Designing an antibody Fv against an archaeal cation transporter

A glutamate at the end of a helix, with another just before it and a third in the loop beyond, marks the acidic center of this site. The target is a cation transporter from a Candidatus Woesearchaeota archaeon, possibly just one domain of it. Every structure here, like every gain, loss or tie, is calculated rather than measured.

Target sequence: MKKVNIKIKGMHCPSCEILIQDILEETEGVKKAKVSLKTNSAEIEFDEKEVQLDYLKSLIRQEGYKIE

Starting Fv: VH: EVQLVESGAEVKKPGASVKVSCKASGYTFTSKSIHWVRQAPGQRLEWMGWINPDDGRTKYSQKFQDRVTITRDTSASTAYMELSSLRSEDTAIYYCARFARIYSPSSGGGGSSYTSYWGQGTLVTVSS VL: QSALTQPASVSGSPGQSITISCTGTSSEVRLSTRISWFQQHPGKAPKLMLYDGYNRASGVSSRFSGSKSGNTASLTISGLQAEDEADYYCSSLNAILGRVFGGGTKLTVL

This is the structural model for those sequences.
């Protein structure tokens, strides 16, 4: 299990948190995703054997958000 | 293997409430969202709402928000959907569903697959 | 509008190709990467056929393909078979509205 915090630019409403959280959590290997508009970030706990961080970032980028 | 098993069929009178259960197995219940979708006879699928079982946060469709409550019991790995003030139009099959995205880098091109898991459906009949 | 628009029915003969359309707003279709298609046989729960617009779900025949042009997403079924006779629903994941379904299209194989 690996736990990371990533910064997400472009979140402007509470529905953005819910959308990103749902997309991440539906991914096998993701144990937990907590997305915060207040801190412009996502905290993701995932199994590195099942999924890679770069893939999870790509899901977020596909929705039009930027990661830094 | 992932399974979603719903409670049995119900017959209700107008004005009553119904509570449908969805017991999950084969995965970590708290880590995956549960969606509720209904389908009246001959009608479209209608999304009713969603729950994150870990923190209990919900989002409801605008159509149902005044009458639907989605909850969970994490110790029982079970989600619930309660619909109040029933009308004959609420006669439908009620499904719980979970979606799954599987990262698979060895397959090349994009490296993922996606699927859905559905309960067997619960028929709720509202008759006067 | 919170629902995606599909034709009520389409039909085709065995071996032919058919296309089912799904039209919505720019945020539901043109700008969305989360378009899915479901097949539903009578009395059964829906089955995911396509996801993310173009990708086939596991075990789905290459006869099923997806495309998108403007505000319209399309499901194409080639080499129609009797077993393809079912209801087909498009769906879009929307941050504001949640999961939105189309009205469904009944496919008849004649």
């Amino acid at each position: 299990m690996k736990k990371v915090n990533i910064k997400i630019k472009g979140m402007h409403c509470p529905s953005c948190e819910i959308l990103i959280q749902d997309i991440l959590e539906e991914t096998e290997g993701v144990k937990k995703a907590k997305v915060s508009l207040k801190t412009n970030s996502a905290e993701i706990e995932f199994d590195e054997k099942e999924v890679q961080l770069d893939y999870l970032k790509s899901l977020i980028r596909q929705e039009g958000y930027k990661i830094e | 293997e992932v399974q979603l098993v719903e409670s049995g069929a119900e017959v209700k009178k107008p004005g009553a409430s119904v509570k449908v259960s969805c017991k999950a197995s084969g995965y970590t219940f708290t880590s995956k969202s549960i969606h509720w979708v209904r389908q009246a006879p001959g009608q479209r699928l209608e999304w009713m709402g969603w729950i994150n079982p870990d923190d209990g946060r919900t989002k409801y469709s605008q159509k149902f928000q005044d009458r639907v409550t989605i909850t969970r019991d994490t110790s029982a790995s079970t989600a619930y959907m309660e619909l109040s003030s029933l009308r004959s139009e609420d006669t439908a099959i009620y499904y719980c569903a979970r979606f799954a995205r599987i990262y698979s880098p060895s397959s090349g091109g994009g490296g993922s697959s996606y699927t859905s898991y559905w309960g067997q459906g619960t028929l709720v009949t509202v008759s006067s | 509008q919170s629902a995606l628009t599909q034709p009520a029915s389409v039909s085709g003969s065995p071996g032919q190709s058919i296309t089912i359309s799904c039209t919505g707003t720019s945020s539901e279709v043109r700008l969305s990467t989360r378009i899915s298609w479901f097949q539903q046989h009578p009395g059964k729960a829906p089955k995911l056929m396509l996801y993310d617009g173009y990708n086939r779900a596991s075990g789905v025949s290459s006869r099923f393909s997806g495309s998108k042009s403007g505000n319209t997403a399309s499901l194409t079924i080639s080499g129609l078979q009797a077993e393809d006779e079912a209801d087909y629903y498009c769906s879009s994941l929307n941050a504001i509205l949640g999961r939105v379904f189309g009205g469904g299209t009944k496919l008849t194989v004649l």

Numbering is sequential along each chain, and residues labeled heavy or light belong to the antibody. The central glutamate is target Glu26, flanked by Glu25 and Glu28. At the start, the heavy chain covers this stretch, while the light chain reaches target Ser15, Leu19 and Glu63. Each variant is compared with the reference, the best design so far, beginning with this Fv.

1. Light R34Y, in CDR-L1, is computed to be favorable. The arginine forms a salt bridge with target Glu63. The tyrosine keeps touching Glu63, reaches target Ile23, and hydrogen-bonds to Gln62 and Glu63. A ring with a polar tip probably suits this border between nonpolar and polar surface, even though a heavy-chain salt bridge to target Lys32 also disappears. This variant becomes the reference.

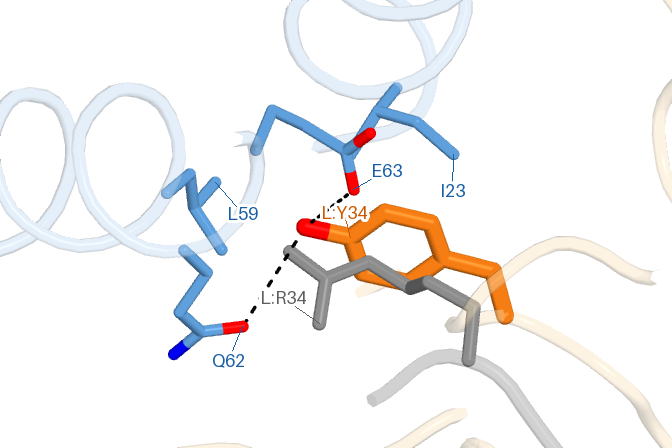
Light R34Y near target Ile23, Gln62 and Glu63, with the old side chain gray, the new one orange and target residues blue. Dashes in these pictures mark polar contacts in a single prediction; the discussion ignores those that don't recur across predictions.

2. For light A95Q, in CDR-L3, the computed effect is strongly unfavorable. Alanine rests against target Ser15 and Ile18, whereas glutamine retains only Ser15, and light Tyr34 loses its hydrogen bond to target Gln62. A long polar side chain may fit poorly this close to the helix. Alanine stays.

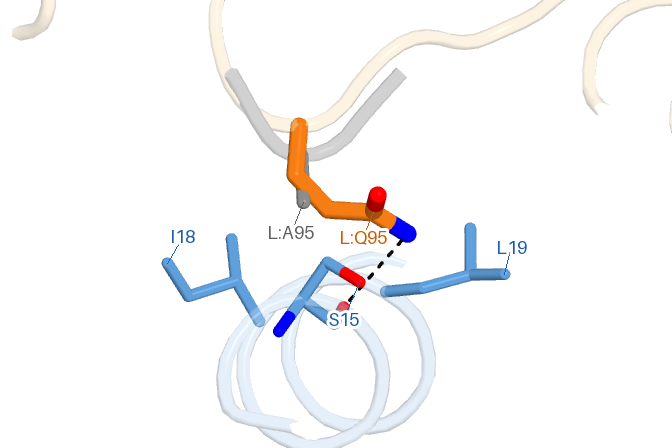
Light A95Q beside target Ser15, Ile18 and Leu19.

3. Light Y34F is computed to be unfavorable. Phenylalanine still lies against target Ile23 and Glu63, but cannot make the tyrosine's hydrogen bonds to Gln62 and Glu63. Since the substitution removes only the hydroxyl, it suggests that this group contributes alongside the ring. The reference keeps tyrosine.

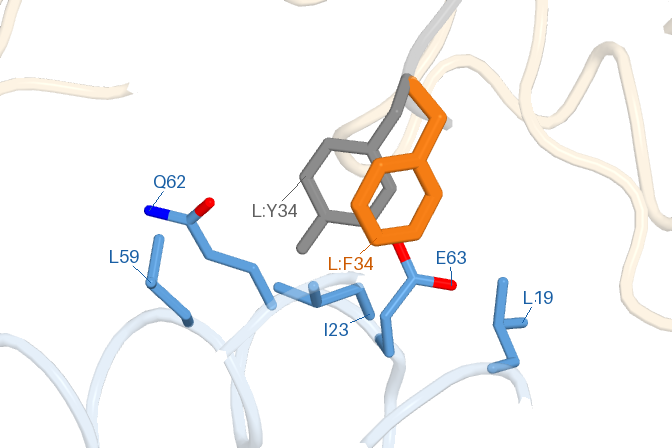
Light Y34F among target Leu19, Ile23, Gln62 and Glu63.

4. Heavy Y114K, in CDR-H3, comes out strongly unfavorable in the calculation. Tyrosine both leans against target Glu26 and hydrogen-bonds to it, and lysine replaces these contacts with a salt bridge. Opposite charges look attractive on paper, but a flexible lysine is costly to immobilize and strip of water, and probably cannot match the ring's fit. Tyrosine is retained.

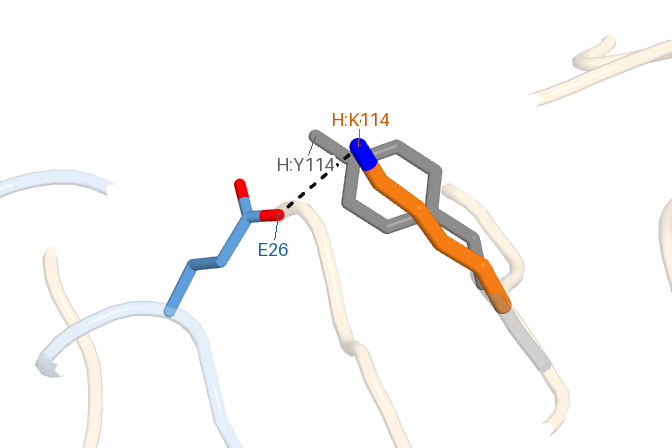
Heavy Y114K next to target Glu26.

5. The computed result for light L93I, in CDR-L3, is unfavorable. In the reference, leucine touches target Ile23, while isoleucine meets Leu19 and Asp22 instead. The two side chains are isomers, so shape is the likely issue: branching nearer the backbone redirects nonpolar bulk partly toward a charged residue. Leucine remains.

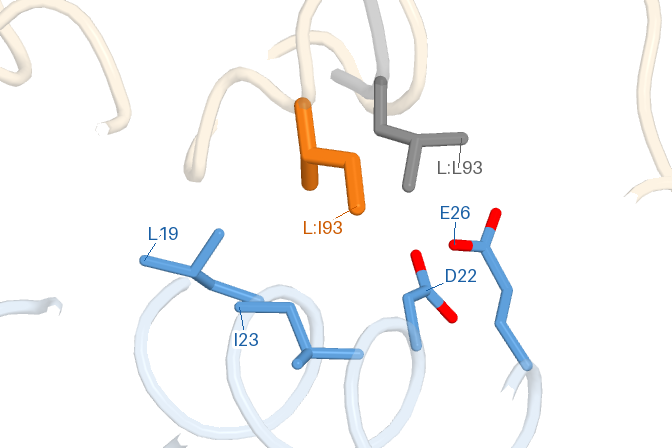
Light L93I facing target Leu19, Asp22, Ile23 and Glu26.

6. Light R99G, also in CDR-L3, is computed to be strongly unfavorable. The arginine makes a salt bridge with target Glu26 in the reference. With glycine, the complex cannot be modelled reliably, so there are no new contacts to interpret. Lost charge pairing and a looser loop are both plausible causes. The substitution is dropped.

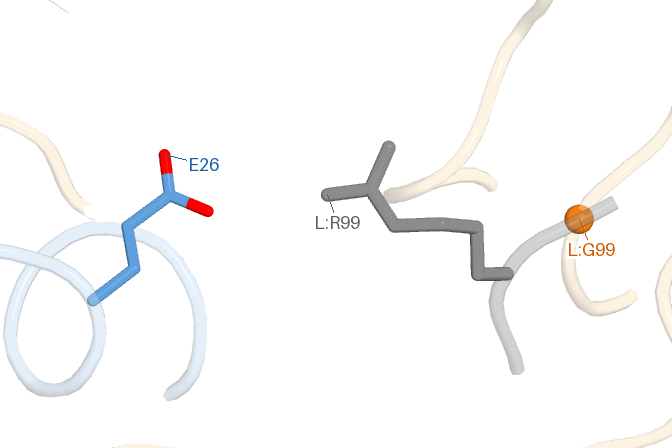
Light R99G, with target Glu26 shown.

7. With light A95G, the calculation gives a favorable result. Alanine sits against target Ser15 and Ile18; glycine only grazes these and Leu19, while neighboring light Ile96 gains contact with Ser15. Removing the methyl group may let the loop settle better along the helix, which would also fit the outcome with glutamine. This variant is the new reference.

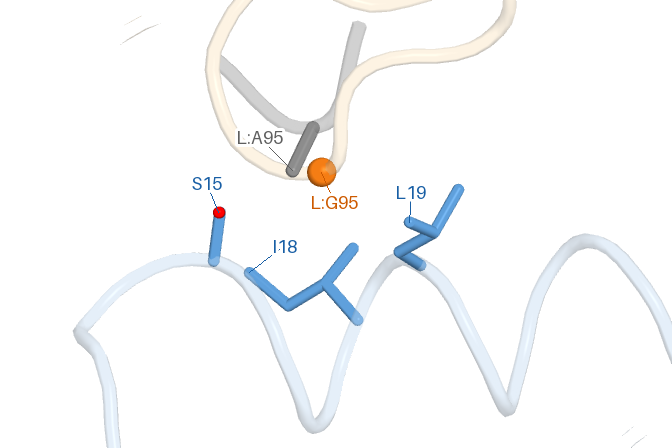
Light A95G alongside target Ser15, Ile18 and Leu19.

8. Light T33R, in CDR-L1, is computed to be neutral. Threonine hydrogen-bonds to target Glu63 and to the backbone of Gln62. Arginine keeps the backbone bond and lies along Gln62, but gives up Glu63, forming no salt bridge with it. The exchange appears roughly even, and the reference is unchanged.

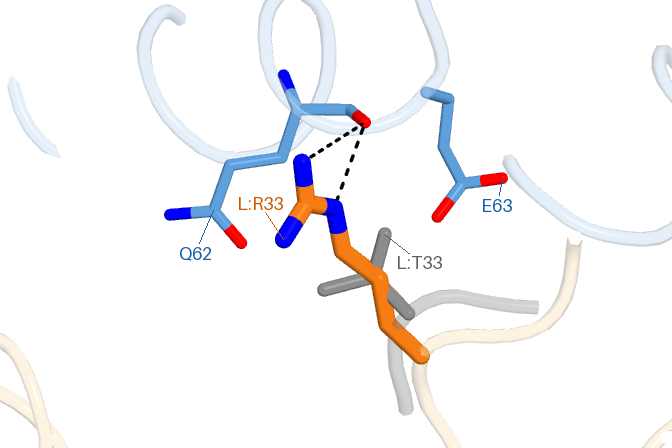
Light T33R near target Gln62 and Glu63.

9. Heavy D54E, A100N and Y114L, together with light G95W, are computed to be strongly unfavorable. Heavy Glu54 forms a salt bridge with target Lys31, which the aspartate hardly reached, and heavy Asn100 replaces alanine's nonpolar contact with target Glu28 by a hydrogen bond. Heavy Leu114 lacks the tyrosine's hydrogen bond and scarcely meets target Glu26. Light Trp95 adds bulk and a backbone hydrogen bond to target Ser15, while heavy Lys32 loses its bonds to the backbone of target Glu25 and Val30. Earlier variants cast suspicion on positions 114 and 95, but the effects cannot be separated. None is kept.

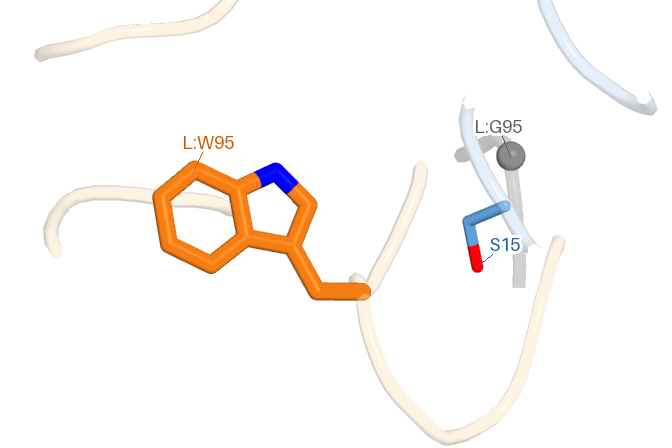
Light G95W beside target Ser15, with the old binder laid onto the new pose.

10. Heavy I102R, in CDR-H3, makes no appreciable computed difference. Both side chains rest against target Glu28, and arginine forms no salt bridge there. Its neighbors lose contact with target Thr27 and Val51. The position seems tolerant, perhaps because arginine's hydrocarbon stem can stand in for isoleucine. The reference stands.

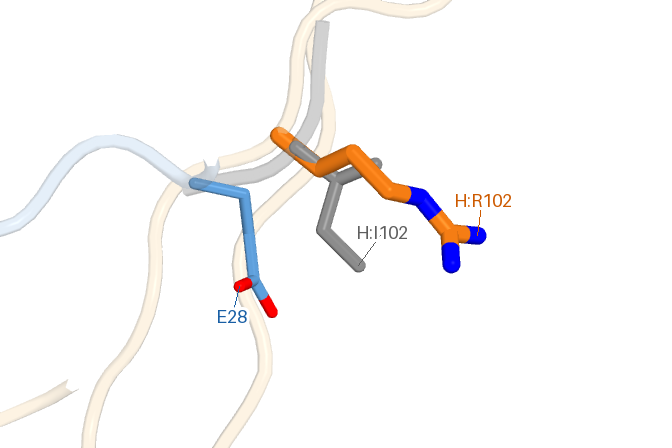
Heavy I102R against target Glu28.

11. For heavy R101G, in CDR-H3, the prediction is strongly unfavorable. Arginine pairs its backbone with that of target Glu26 and Glu28 and lies across Thr27, Tyr55 and Leu59. Glycine only brushes Glu26, the Fv shifts, and heavy Lys32 loses its bonds to the backbone of target Glu25 and Thr27. Glycine could make the same backbone hydrogen bonds, so their loss suggests that the arginine side chain holds the loop in register. Arginine stays.

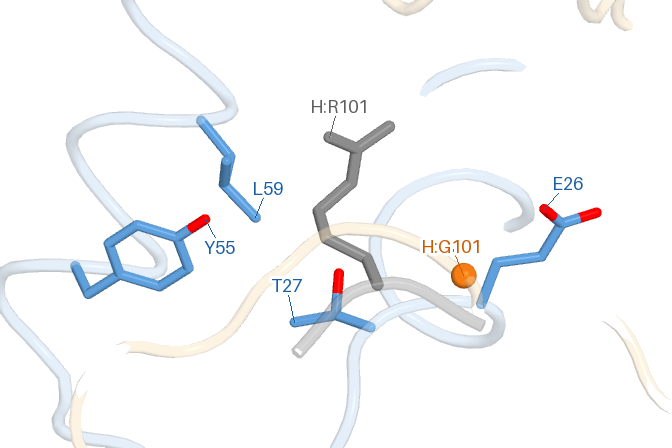
Heavy R101G near target Glu26, Thr27, Tyr55 and Leu59.

12. Heavy A100S, in CDR-H3, is computed to be neutral. Serine preserves alanine's contact with target Glu28 and adds a hydrogen bond to it. Both partners must give up water to form that bond, which may cancel the benefit. The reference keeps alanine.

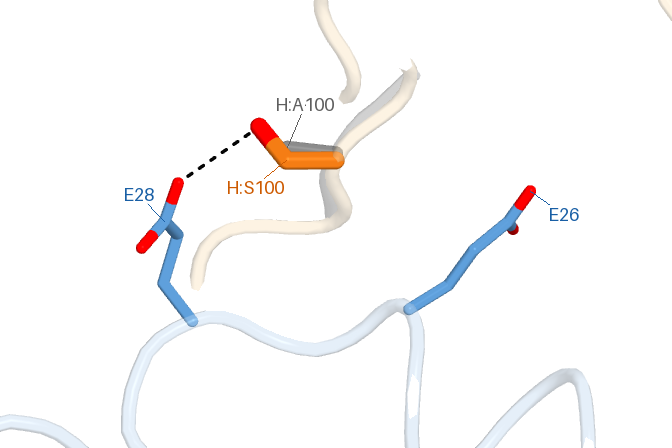
Heavy A100S by target Glu26 and Glu28.

13. The combination of heavy S31R, W50F, R57M and G111K is computed to be unfavorable. Arg31 reaches a salt bridge with target Glu50, where serine only skimmed Glu28 and Val30. Heavy Phe50 loses the tryptophan's contact with target Asp22, and heavy Met57 loses the arginine's salt bridge with target Glu25. Heavy Lys111 finds no lasting partner, where glycine grazed target Tyr55. Losses along the acidic helix may outweigh the new charge pair, though no substitution is isolated. The set is discarded.

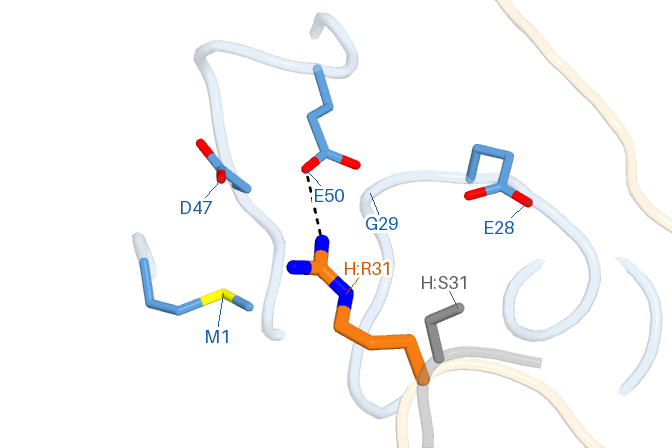
Heavy S31R near target Glu28, Asp47 and Glu50.

14. Heavy S31T and S112N with light G95V and I96E give a strongly unfavorable computed result. Heavy Thr31 stays marginal, and heavy Asn112 touches target Tyr55 as serine did. Light Val95 makes a backbone hydrogen bond to target Ser15, but light Glu96 loses isoleucine's contact there. The salt bridge from heavy Lys59 to target Asp22 also goes. Bulk at 95 and negative charge near an acidic surface are plausible causes, though neither is tested separately here. The reference holds.

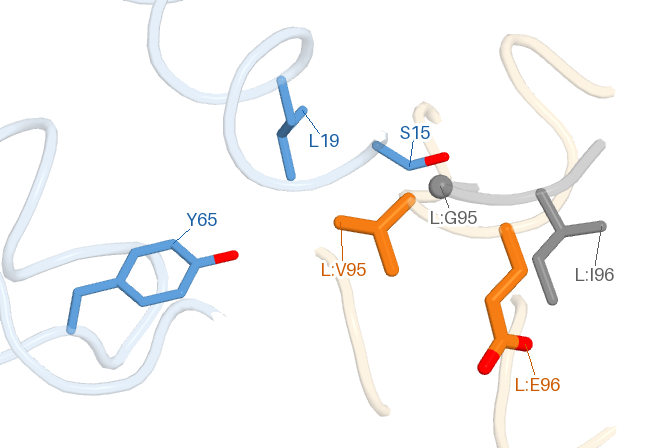
Light G95V and I96E near target Ser15, Leu19 and Tyr65, with the old binder laid onto the new pose.

15. Heavy S33A, A100S and I102R with light T33R are computed to be favorable. Neither serine nor alanine at heavy 33 steadily touches the target. Heavy Ser100 adds its hydrogen bond to target Glu28, and heavy Arg102 rests there as isoleucine did. Light Arg33 trades threonine's hydrogen bonds for contact along target Gln62, and heavy Tyr103 loses target Val51 and Gln52. These contacts do not explain the gain. S33A is untested alone and the others are individually neutral, so the credit belongs to the set, which is carried forward.

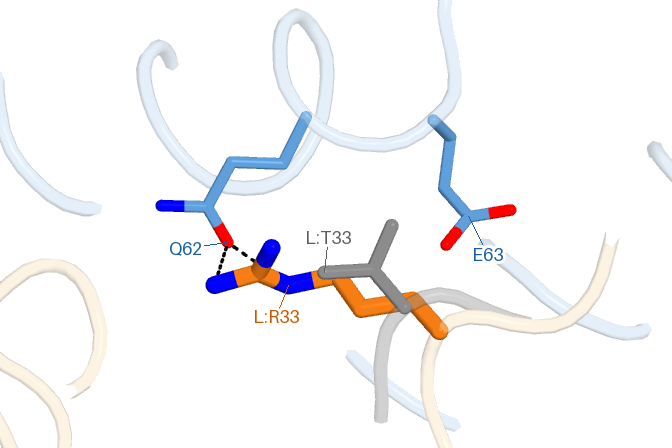
Light T33R beside target Gln62 and Glu63.

That variant is the best overall. It carries heavy S33A, A100S and I102R and light T33R, R34Y and A95G, and is computed to be far more favorable than the start, with a confidently modelled interface.

Final Fv: VH: EVQLVESGAEVKKPGASVKVSCKASGYTFTSKAIHWVRQAPGQRLEWMGWINPDDGRTKYSQKFQDRVTITRDTSASTAYMELSSLRSEDTAIYYCARFSRRYSPSSGGGGSSYTSYWGQGTLVTVSS VL: QSALTQPASVSGSPGQSITISCTGTSSEVRLSRYISWFQQHPGKAPKLMLYDGYNRASGVSSRFSGSKSGNTASLTISGLQAEDEADYYCSSLNGILGRVFGGGTKLTVL

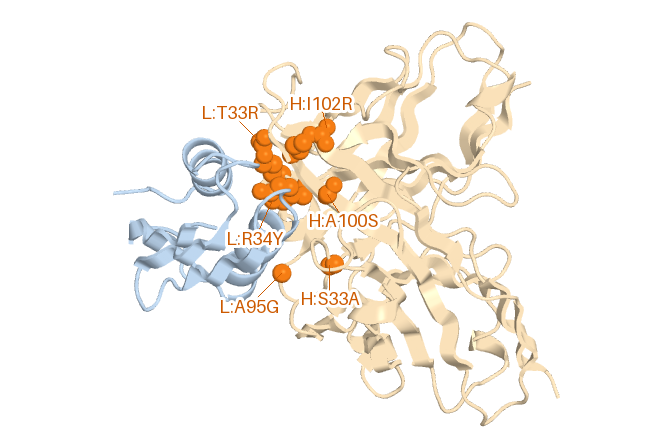
The final complex, with the target pale blue, the binder pale orange and side chains that differ from the start as orange spheres.

What does this target want from a binder? Around target Glu26 and Glu28, the predictions favor arginine at heavy 101, with its backbone paired to the target's, and tyrosine at heavy 114 for close contact and a hydrogen bond. They also favor keeping light Arg99, although its salt bridge is not among the final model's contacts. In that model, heavy Lys32 grips the target backbone, while heavy Arg57, Lys59 and Arg98 pair with target Glu25, Asp22 and Glu28, respectively; none of these is tested alone.

On the light chain, the predictions favor tyrosine at 34, bridging target Ile23 and Glu63, leucine at 93, and glycine at 95 beside target Ser15. Heavy 100 and 102 and light 33 appear more tolerant. The calculations argue against larger side chains at light 95, glycine at heavy 101 or light 99, and trading away either tyrosine. Acidic as this site is, positive charge appears to be no substitute for a good fit.